Computed Redesign of a Nanobody Against UPF0235 Protein Smar_0527

Target, UPF0235 protein Smar_0527 from Thermoprotei: MSENNEVINKILKILQESKDGVIIPIYVKPNSDRDALVLEGDELVFYTTEIPEKGRANAALIRFLSKKVGLPHSKIDIIYGARTRSKKILVRDIDTEKLAEKLTEIISSQ

Starting nanobody, 114 residues: DVQLQESGGGLVQAGGSLRLSCAASGSISSLLVLGWWRQAPGKEREFVARIFLGTVADLADSVKGRFTISIDSAENTLALQMNRLKPEDTAVYYCFAYKGRRYWGQGTQVTVSS

Structure prediction before any mutation:
């Protein structure tokens, strides 16, 4: 089993399906030296250069996902944890498996 | 395109067993996800079990310890062994595959009588 297969399998277990779209549970670490999405154990972690001031890390996360997944900002919402590091992001108009493939590509290319 | 055909459904008494099979067109070892979903009357389709590229199965909590999912590469089939069946397992069971997009079988009825 290739390393990408192990990564995509973990991501598929992390993602949560809902009627409204696919939910990404994600932990945010601000004050980092770059913006990066990383799989740490069984958790998705977003590192960002933004400081943990009101809304800046959230904006960086949404912008990063929009650019890398290829969906407009209107399809990506923070539905839980707007004021905390542990967040749930709703992504609309994408199959769970397609999102997992795109997240795996992001993680493997960094 | 992937074509999926289920078989093995039927009527069984509570506590009994059934084995579902799903034949696929093309090699099932090339598919990212293979699995089973089910839909009871008046309910939404729900996840039962899946295999990710030949790894250990991921099963719904309600079926863990009772159901086993497996691949037979020689027969190019996906199987669901269902043991200790309960009336709440009654549903149409759909074979599922993902290869760039989602593919569904036509479904097979499983009815568990009390």

E97 was the most distinctive residue of the target site: all three CDR3 side chains at the starting interface, F96, Y98 and R102, converged on this one glutamate. It lay in a helix near the target's C-terminal end, with the acidic residues D95 and E101 close by in sequence and E17 contributed by a neighbouring strand. Lysine K98 interrupted this negative patch. The other half of the site was the target's N-terminal helix, which offered N5, I8, N9, L12 and K13, a mixture of polar, greasy and positively charged surface. There CDR2 did most of the work: F52 lay across N9, L12 and K13, L53 sat on N5, T55 met M1, and D58 rested on K13. L32 of CDR1 bridged the two halves by touching I8 and E101. Residues were numbered sequentially along each chain, not by an antibody scheme. All structures and effects were computed, the effects by comparing the interfaces a model predicted for each pair of designs, and nothing was measured. Each design below was compared with the running best, which at the outset was the starting nanobody.

1. The first design carried two CDR3 mutations, F96→T and Y98→N. F96 had rested on the target's E97, while Y98 had lain against E97 and E101 and hydrogen-bonded to E101. The predicted effect was negative, and the starting nanobody remained the running best. The model gave no reliable placement for the variant, so its new contacts could not be read. A likely reason is the loss of two aromatic rings from the same small area, although the two changes were not separated.

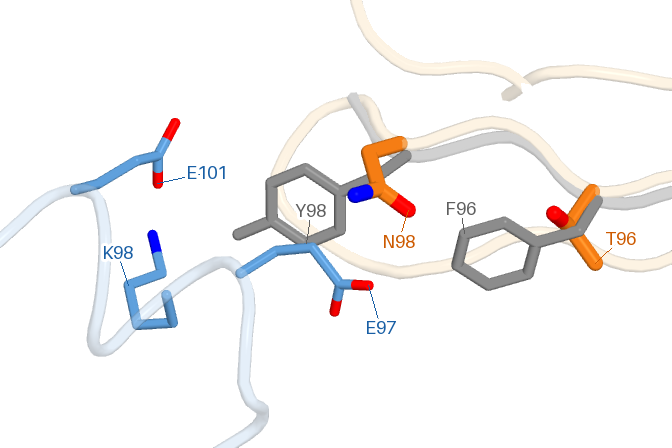
Close-up of F96→T and Y98→N near the target's E97, K98 and E101, with the old side chains in gray, the new ones in orange and the target's residues in blue. Here and below, any dashes link polar atoms that lie close in one sampled model; the text goes by what most predictions agree on, which may be fewer bonds.

2. The second design combined R50→Q in CDR2 with Y98→R and R102→K in CDR3. R50 had only grazed L12, Y98 had its ring on E97 and its hydrogen bond to E101, and R102 had formed salt bridges with E17 and E97 while lying against D95. The design was predicted to bind more weakly than the running best, which was kept. No dependable pose emerged. K102 preserved the positive charge, so the loss may owe more to the missing tyrosine ring, but three simultaneous changes leave this open.

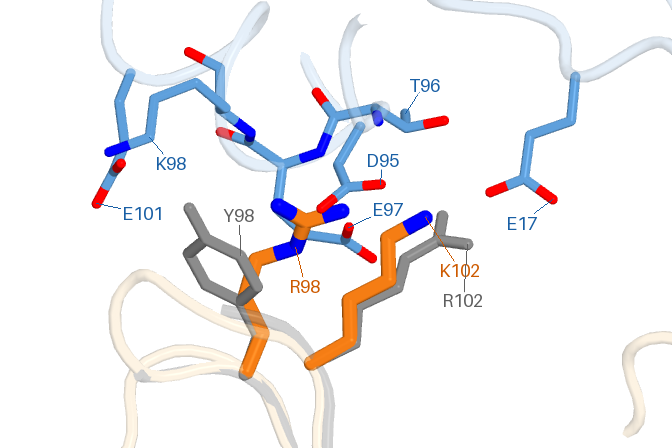
Close-up of Y98→R and R102→K, with the target's E17, D95, T96, E97, K98 and E101.

3. In the third design, L32→S in CDR1 was paired with R102→G in CDR3. L32 had covered I8 and E101; R102 had bridged to E17 and E97 and touched D95. Binding was predicted to be impaired, and the running best stood. The model could not place this variant with confidence either. The changes removed a greasy side chain and a positive charge together, and either loss could plausibly account for the result.

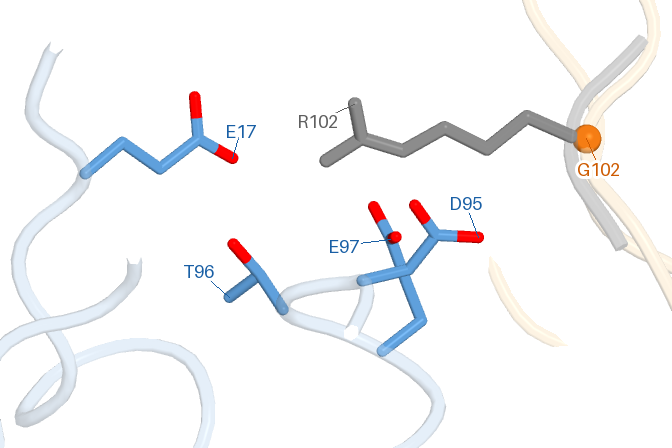
Close-up of R102→G, with the target's E17, D95, T96 and E97.

4. The fourth design introduced V33→L in CDR1 and G100→L in CDR3. V33 had made marginal contact with L12 and E97, and G100 had come just within reach of K98. This pair was predicted to bind more weakly, leaving the running best unchanged. Its pose was too uncertain to interpret. Both mutations added bulk where the binder already sat close to the target, so crowding is a reasonable inference.

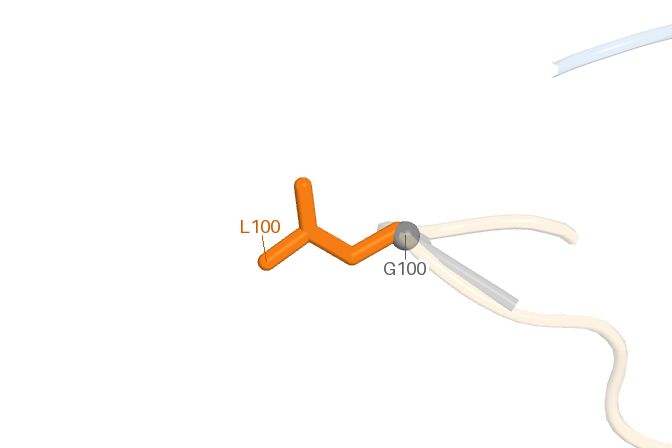
Close-up of G100→L, with no target residue near enough to be drawn.

5. The fifth design had a single mutation, L53→N in CDR2. L53 had rested on N5 of the N-terminal helix. The predicted effect was positive, and the design became the running best, carrying N53 forward. N53 kept its contact with N5 and added a hydrogen bond to N9, while L32 and V33 now both reached L12. The gain probably reflects a polar side chain suiting two target asparagines better than a greasy one.

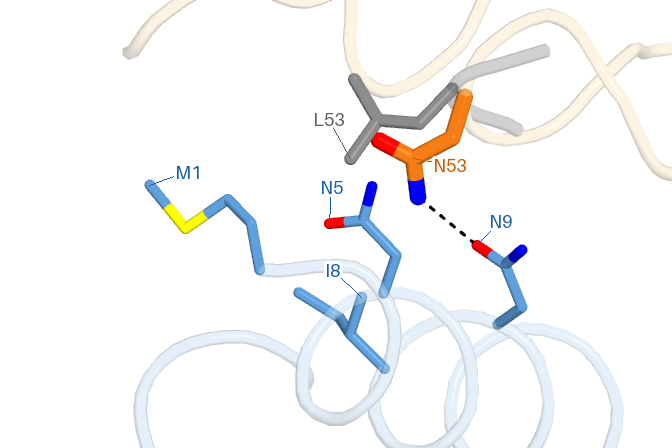
Close-up of L53→N, with the target's M1, N5, I8 and N9.

6. The sixth design joined L32→F in CDR1 to R102→I in CDR3. In the running best, L32 covered I8, L12 and E101, and R102 formed salt bridges with E17, D95 and E97. Binding was predicted to be much weaker, so neither mutation was kept. The variant had no trustworthy pose. Isoleucine carries no charge to offer the acidic cluster, which may explain much of the loss, though the part played by F32 is unknown.

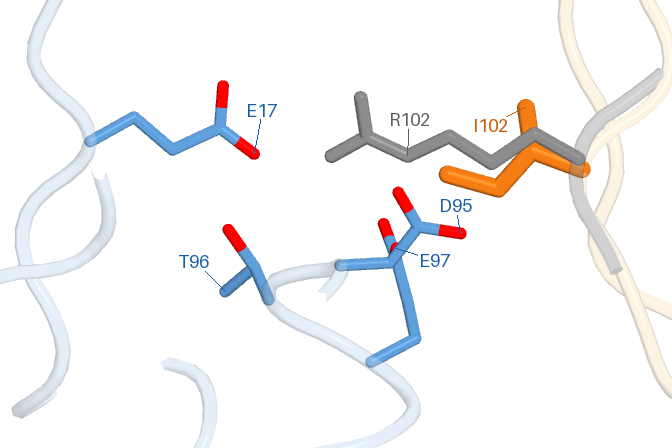
Close-up of R102→I, with the target's E17, D95, T96 and E97.

7. The seventh design changed two CDR2 residues, F52→L and D58→Q. F52 had lain across N9, L12 and K13, and D58 had skirted K13. The design was predicted to bind far more tightly and replaced the running best, with L52 and Q58 carried forward. Yet L52 touched the same three target residues as the phenylalanine had, and Q58 still only skirted K13. The listed contacts therefore do not explain the size of the improvement, nor show which mutation produced it.

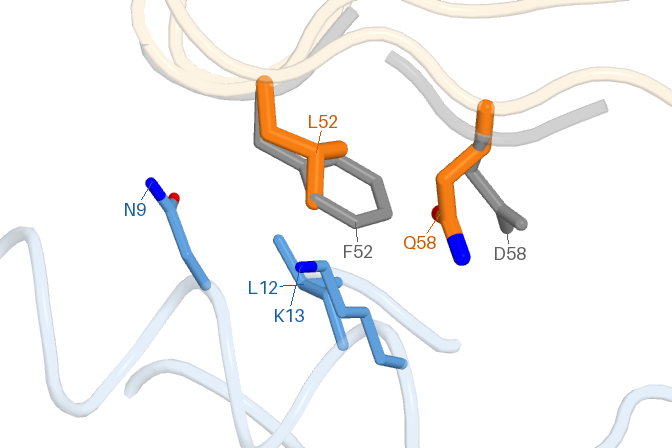
Close-up of F52→L and D58→Q, with the target's N9, L12 and K13.

8. The eighth design altered V33→A in CDR1 together with G54→D and T55→G in CDR2. V33 had made slight contact with L12 and E97, G54 had no steady contact, and T55 had brushed M1 and N9. The three mutations together were predicted to improve binding, and all became part of the running best. A33 now rested on E97, D54 formed a salt bridge with K13, and G55 touched nothing steadily. Elsewhere, R50 gained salt bridges with E17 and E97, and the framework residue F47 reached E17. In exchange, L32 lost E101, N53 lost its packing on N5, and R50 gave up a hydrogen bond to the backbone of L12. The new pairs of opposite charge offer a plausible reason, but no single mutation can be credited.

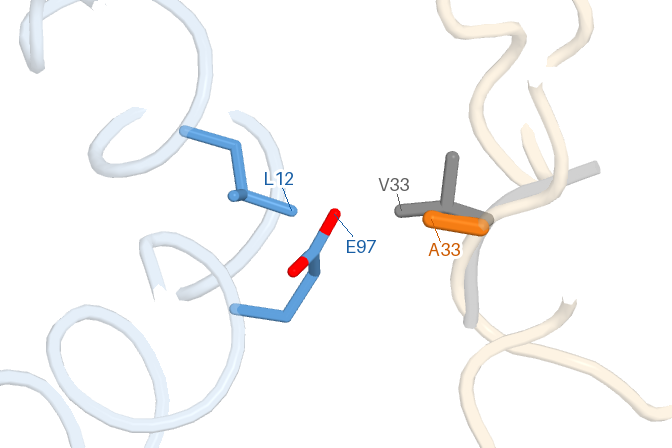
Close-up of V33→A, with the target's L12 and E97.

9. The ninth design brought together D54→S in CDR2 and Y98→V and G100→S in CDR3. D54 had its salt bridge with K13; Y98 lay on E97, K98 and E101 and hydrogen-bonded to E101; and the backbone of G100 hydrogen-bonded to K98. The predicted effect was strongly negative, and the running best was retained. No firm pose was obtained. The set removed a charge opposite K13 and an aromatic ring over the acidic helix, either of which could have contributed.

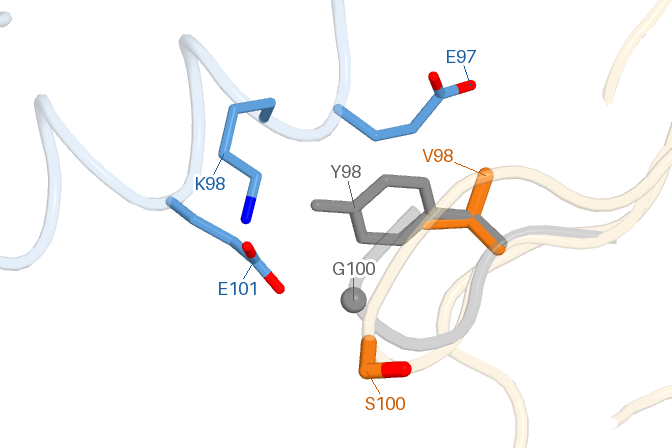
Close-up of Y98→V and G100→S, with the target's E97, K98 and E101.

10. The tenth design tested L31→F alone in CDR1. L31 had no steady contact with the target. Predicted binding was essentially unchanged, and the running best kept its leucine. F31 made no steady contact either, which fits a position lying outside the working interface.

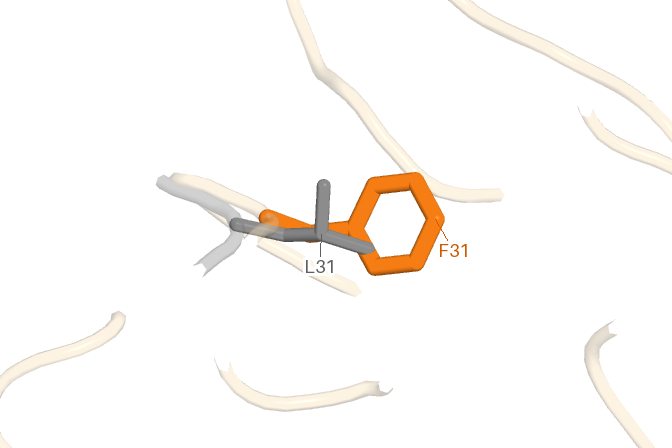
Close-up of L31→F, with no target residue near enough to be drawn.

11. The eleventh design paired S29→D in CDR1 with V56→G in CDR2. S29 had touched nothing steadily, whereas V56 rested on K13. The model predicted no meaningful change in binding, and neither mutation was adopted. D29 remained without contact, G56 only grazed K13, and Y98 lost its packing on K98. The valine's small contact with K13 was perhaps worth little, unless D29 offset its loss.

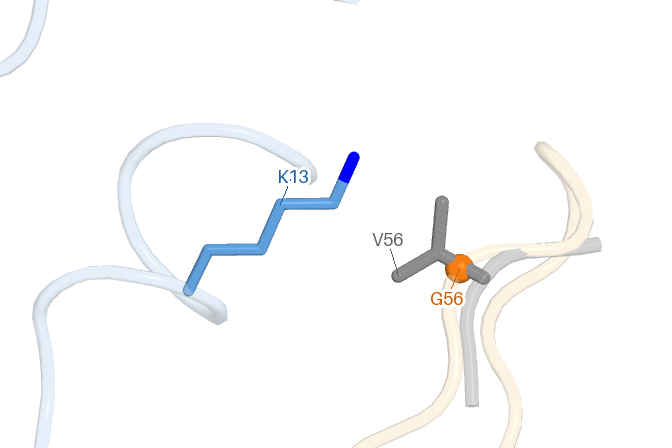
Close-up of V56→G, with the target's K13.

12. The twelfth design isolated R102→L in CDR3. R102 had formed salt bridges with E17, D95 and E97 and had lain against D95. Alone, this mutation was predicted to impair binding severely, and the arginine was retained. The binder shifted on the target: L102 settled on E97 and K98, L32 moved from I8 and L12 to N5, and Y98 lost E97. W37 gained contact with D95 and a hydrogen bond to E97, evidently without compensating. A neutral side chain cannot replace arginine's charge among three acidic residues, which is the likeliest reason.

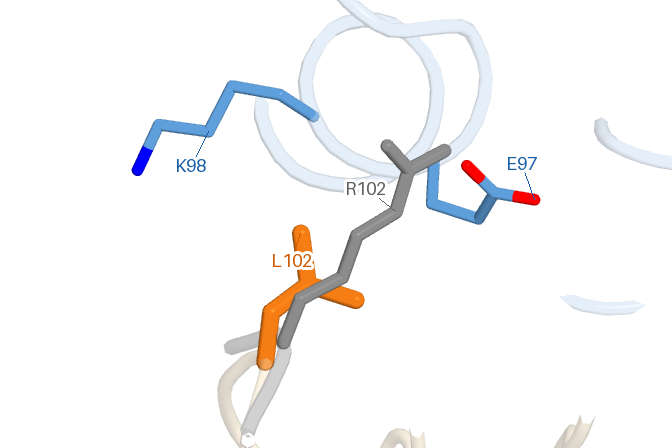
Close-up of R102→L, with the old binder laid onto the new pose and the target's E97 and K98 drawn.

13. The thirteenth design replaced three CDR3 residues: F96→R, Y98→N and R102→Y. F96 had rested on E97, Y98 had covered E97, K98 and E101 with a hydrogen bond to E101, and R102 had held its three salt bridges. Much weaker binding was predicted, and the running best persisted. New contacts were nevertheless plentiful: R96 formed salt bridges with D95 and E97, N98 hydrogen-bonded to E97 and E101, and Y102 hydrogen-bonded to D95 and to the backbone of K98. R50 also packed against E97, while G100 lost its backbone bond to K98. Moving the positive charge from 102 to 96 apparently did not make up for the lost salt bridge to E17 and the lost aromatic rings.

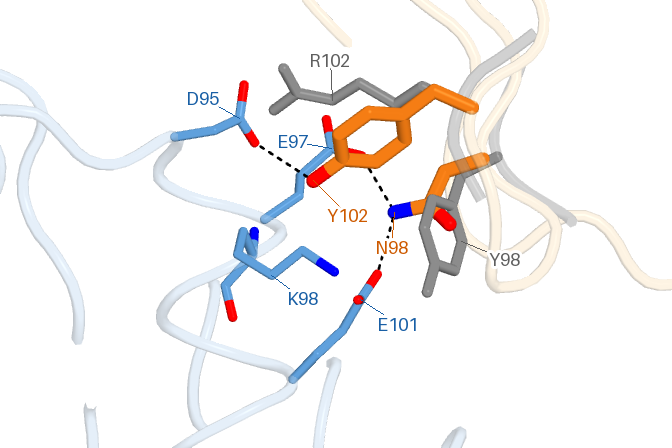
Close-up of Y98→N and R102→Y, with the old binder laid onto the new pose and the target's D95, E97, K98 and E101 drawn.

14. The fourteenth design combined Y98→R with R102→L, both in CDR3. Y98 had contacted E97, K98 and E101, and R102 had bridged to E17, D95 and E97. The pair was predicted to bind far more weakly, and the running best was unchanged. The model found no pose worth interpreting. Position 102 again lost its charge, which had been costly on its own; whether R98 added to the harm cannot be told.

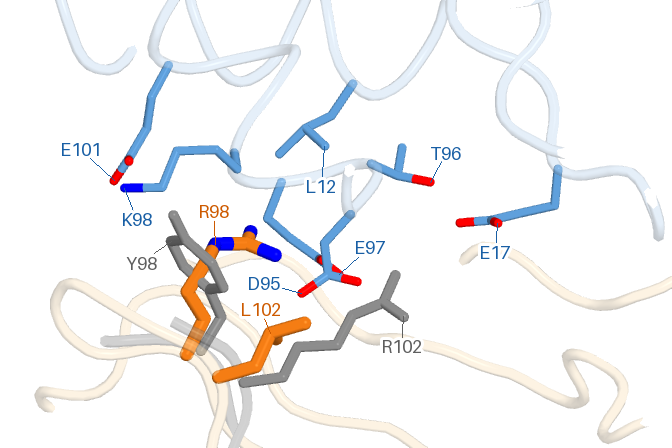
Close-up of Y98→R and R102→L, with the target's L12, E17, D95, T96, E97, K98 and E101.

15. The fifteenth design set L31→F in CDR1 beside N53→S in CDR2. L31 had no steady contact, and N53 hydrogen-bonded to N5 and N9. Predicted binding stayed about level, so both original residues were kept. F31 again touched nothing, S53 held the hydrogen bond to N9 but not the one to N5, and Y98 lost its packing on K98. Serine is also small and polar, which may be why it was tolerated.

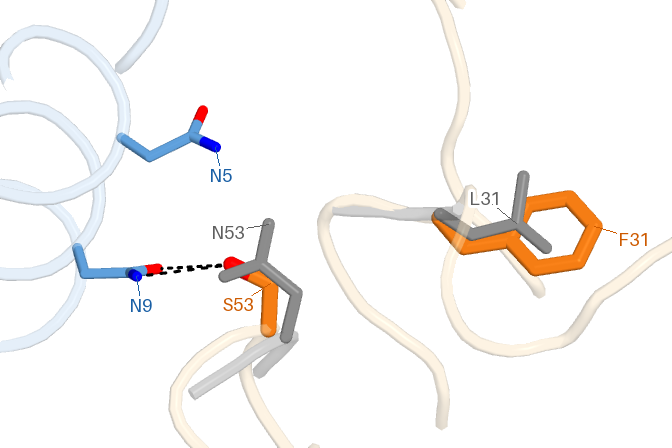
Close-up of N53→S and L31→F, with the target's N5 and N9.

16. The sixteenth design made N53→K and D54→Y in CDR2 and R102→H in CDR3. N53 had hydrogen-bonded to N5 and N9, D54 had paired with K13, and R102 had bridged to E17, D95 and E97. The predicted effect was negative by a wide margin, and none of the three was carried forward. K53 only grazed N5, and Y54 only grazed N5 and N9. H102 hydrogen-bonded to D95 and E97, but no longer reached E17. L32 gained E97, while L52 lost K13 and Y98 lost K98. Losing salt bridges at both ends of the interface is the probable cause.

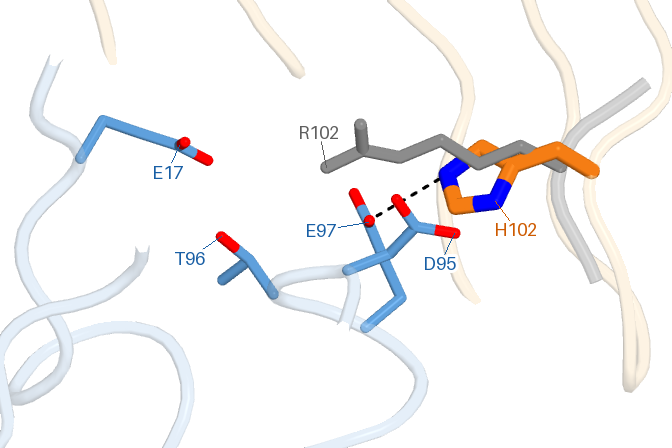
Close-up of R102→H, with the target's E17, D95, T96 and E97.

17. The seventeenth design introduced V56→Y and A57→T in CDR2 and R101→E in CDR3. V56 had rested on K13, while A57 and R101 had no steady contacts. Binding was predicted to improve, and the design became the running best with all three mutations. Y56 still lay on K13; T57 and the binder's new E101 touched nothing steadily. Tyrosine's larger aromatic surface may suit the lysine, but the contributions of the other two mutations were not separated.

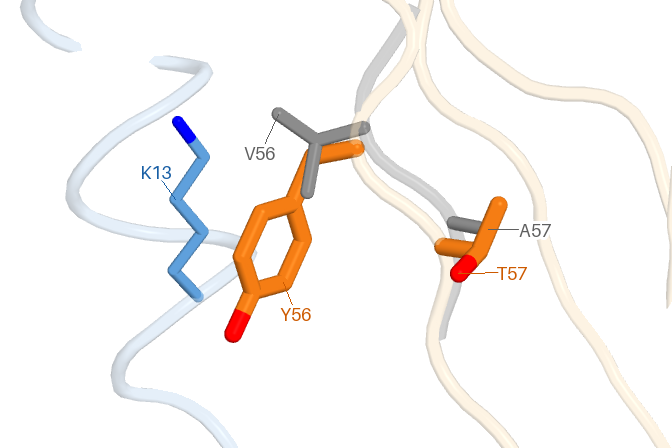
Close-up of V56→Y and A57→T, with the target's K13.

18. The eighteenth design paired A33→H in CDR1 with G100→S in CDR3. A33 had rested on E97, and the backbone of G100 had hydrogen-bonded to K98. The design was predicted to bind much more weakly, and the running best was kept. H33 packed on E97 and hydrogen-bonded to it, and S100 preserved the backbone bond to K98. However, R50 lost its salt bridge with E97, F96 lost E97, and Y98 lost K98. The larger histidine probably crowded its neighbours around the glutamate.

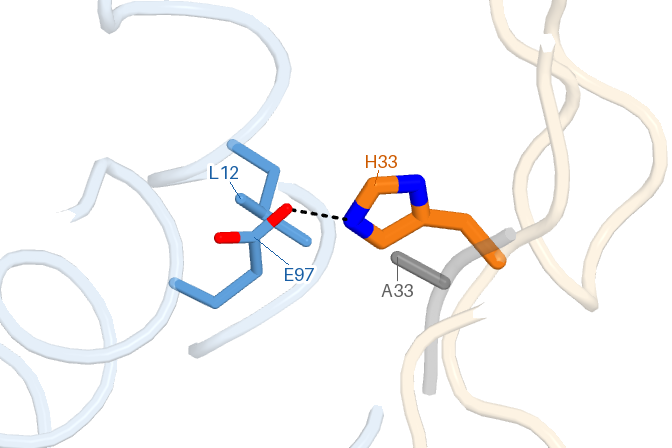
Close-up of A33→H, with the target's L12 and E97.

The overall best was therefore the seventeenth design, predicted to bind far more tightly than the starting nanobody: DVQLQESGGGLVQAGGSLRLSCAASGSISSLLALGWWRQAPGKEREFVARILNDGYTQLADSVKGRFTISIDSAENTLALQMNRLKPEDTAVYYCFAYKGERYWGQGTQVTVSS

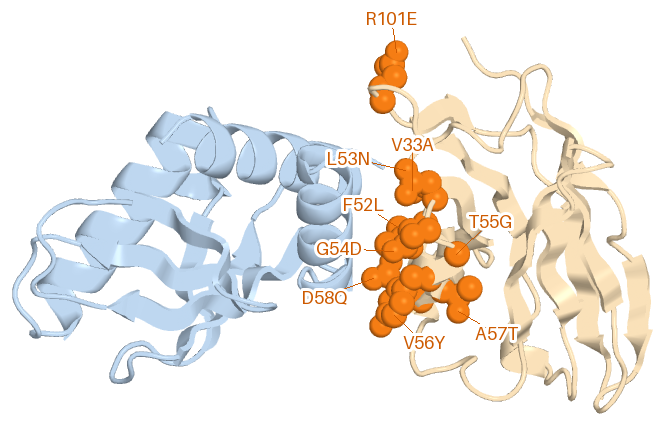
The whole final complex, with the target in pale blue, the binder in pale orange and the side chains that differ from the start shown as orange spheres.

What this target wants from a binder

The predictions favored a binder that met the acidic patch with positive charge and aromatic surface, and the N-terminal helix with small, polar or negatively charged groups. The clearest requirement was arginine at binder position 102, facing the target's E17, D95 and E97. Leucine there was severely harmful on its own, and every other design that changed this residue also lost; lysine was tried only in company, so its merit remains uncertain. R50 supported the same patch with salt bridges to E17 and E97, although its one replacement was not isolated.

Beside these charges, the predictions favored keeping F96 on E97 and Y98 across E97, K98 and E101. No design that replaced either aromatic residue did well, but each contained other mutations. Position 33 appeared to need a small side chain: alanine arrived in an improved set, while leucine and histidine appeared in weaker ones. G100 was best left as glycine on present evidence, again without an isolated test. L32, which covered I8 and L12, was replaced only alongside R102, so its own importance is unresolved.

On the N-terminal helix, position 53 favored a small polar side chain near N5 and N9. Asparagine helped on its own, serine held level, and lysine appeared only in a much weaker set. At position 54, aspartate opposite K13 was the favored choice, though it was never tested alone. L52 and Q58 came as a pair with a large predicted gain that the contacts did not explain. Position 56 was more forgiving: glycine came in a neutral pair and tyrosine in an improved set.

The main things to avoid, by these predictions, are an uncharged side chain at 102, bulk at 33, and the loss of several charged or aromatic contacts at once. New hydrogen bonds and even new salt bridges did not guarantee a gain when they displaced the arrangement around E97. Position 31, which lay outside the contacts, offered little to gain.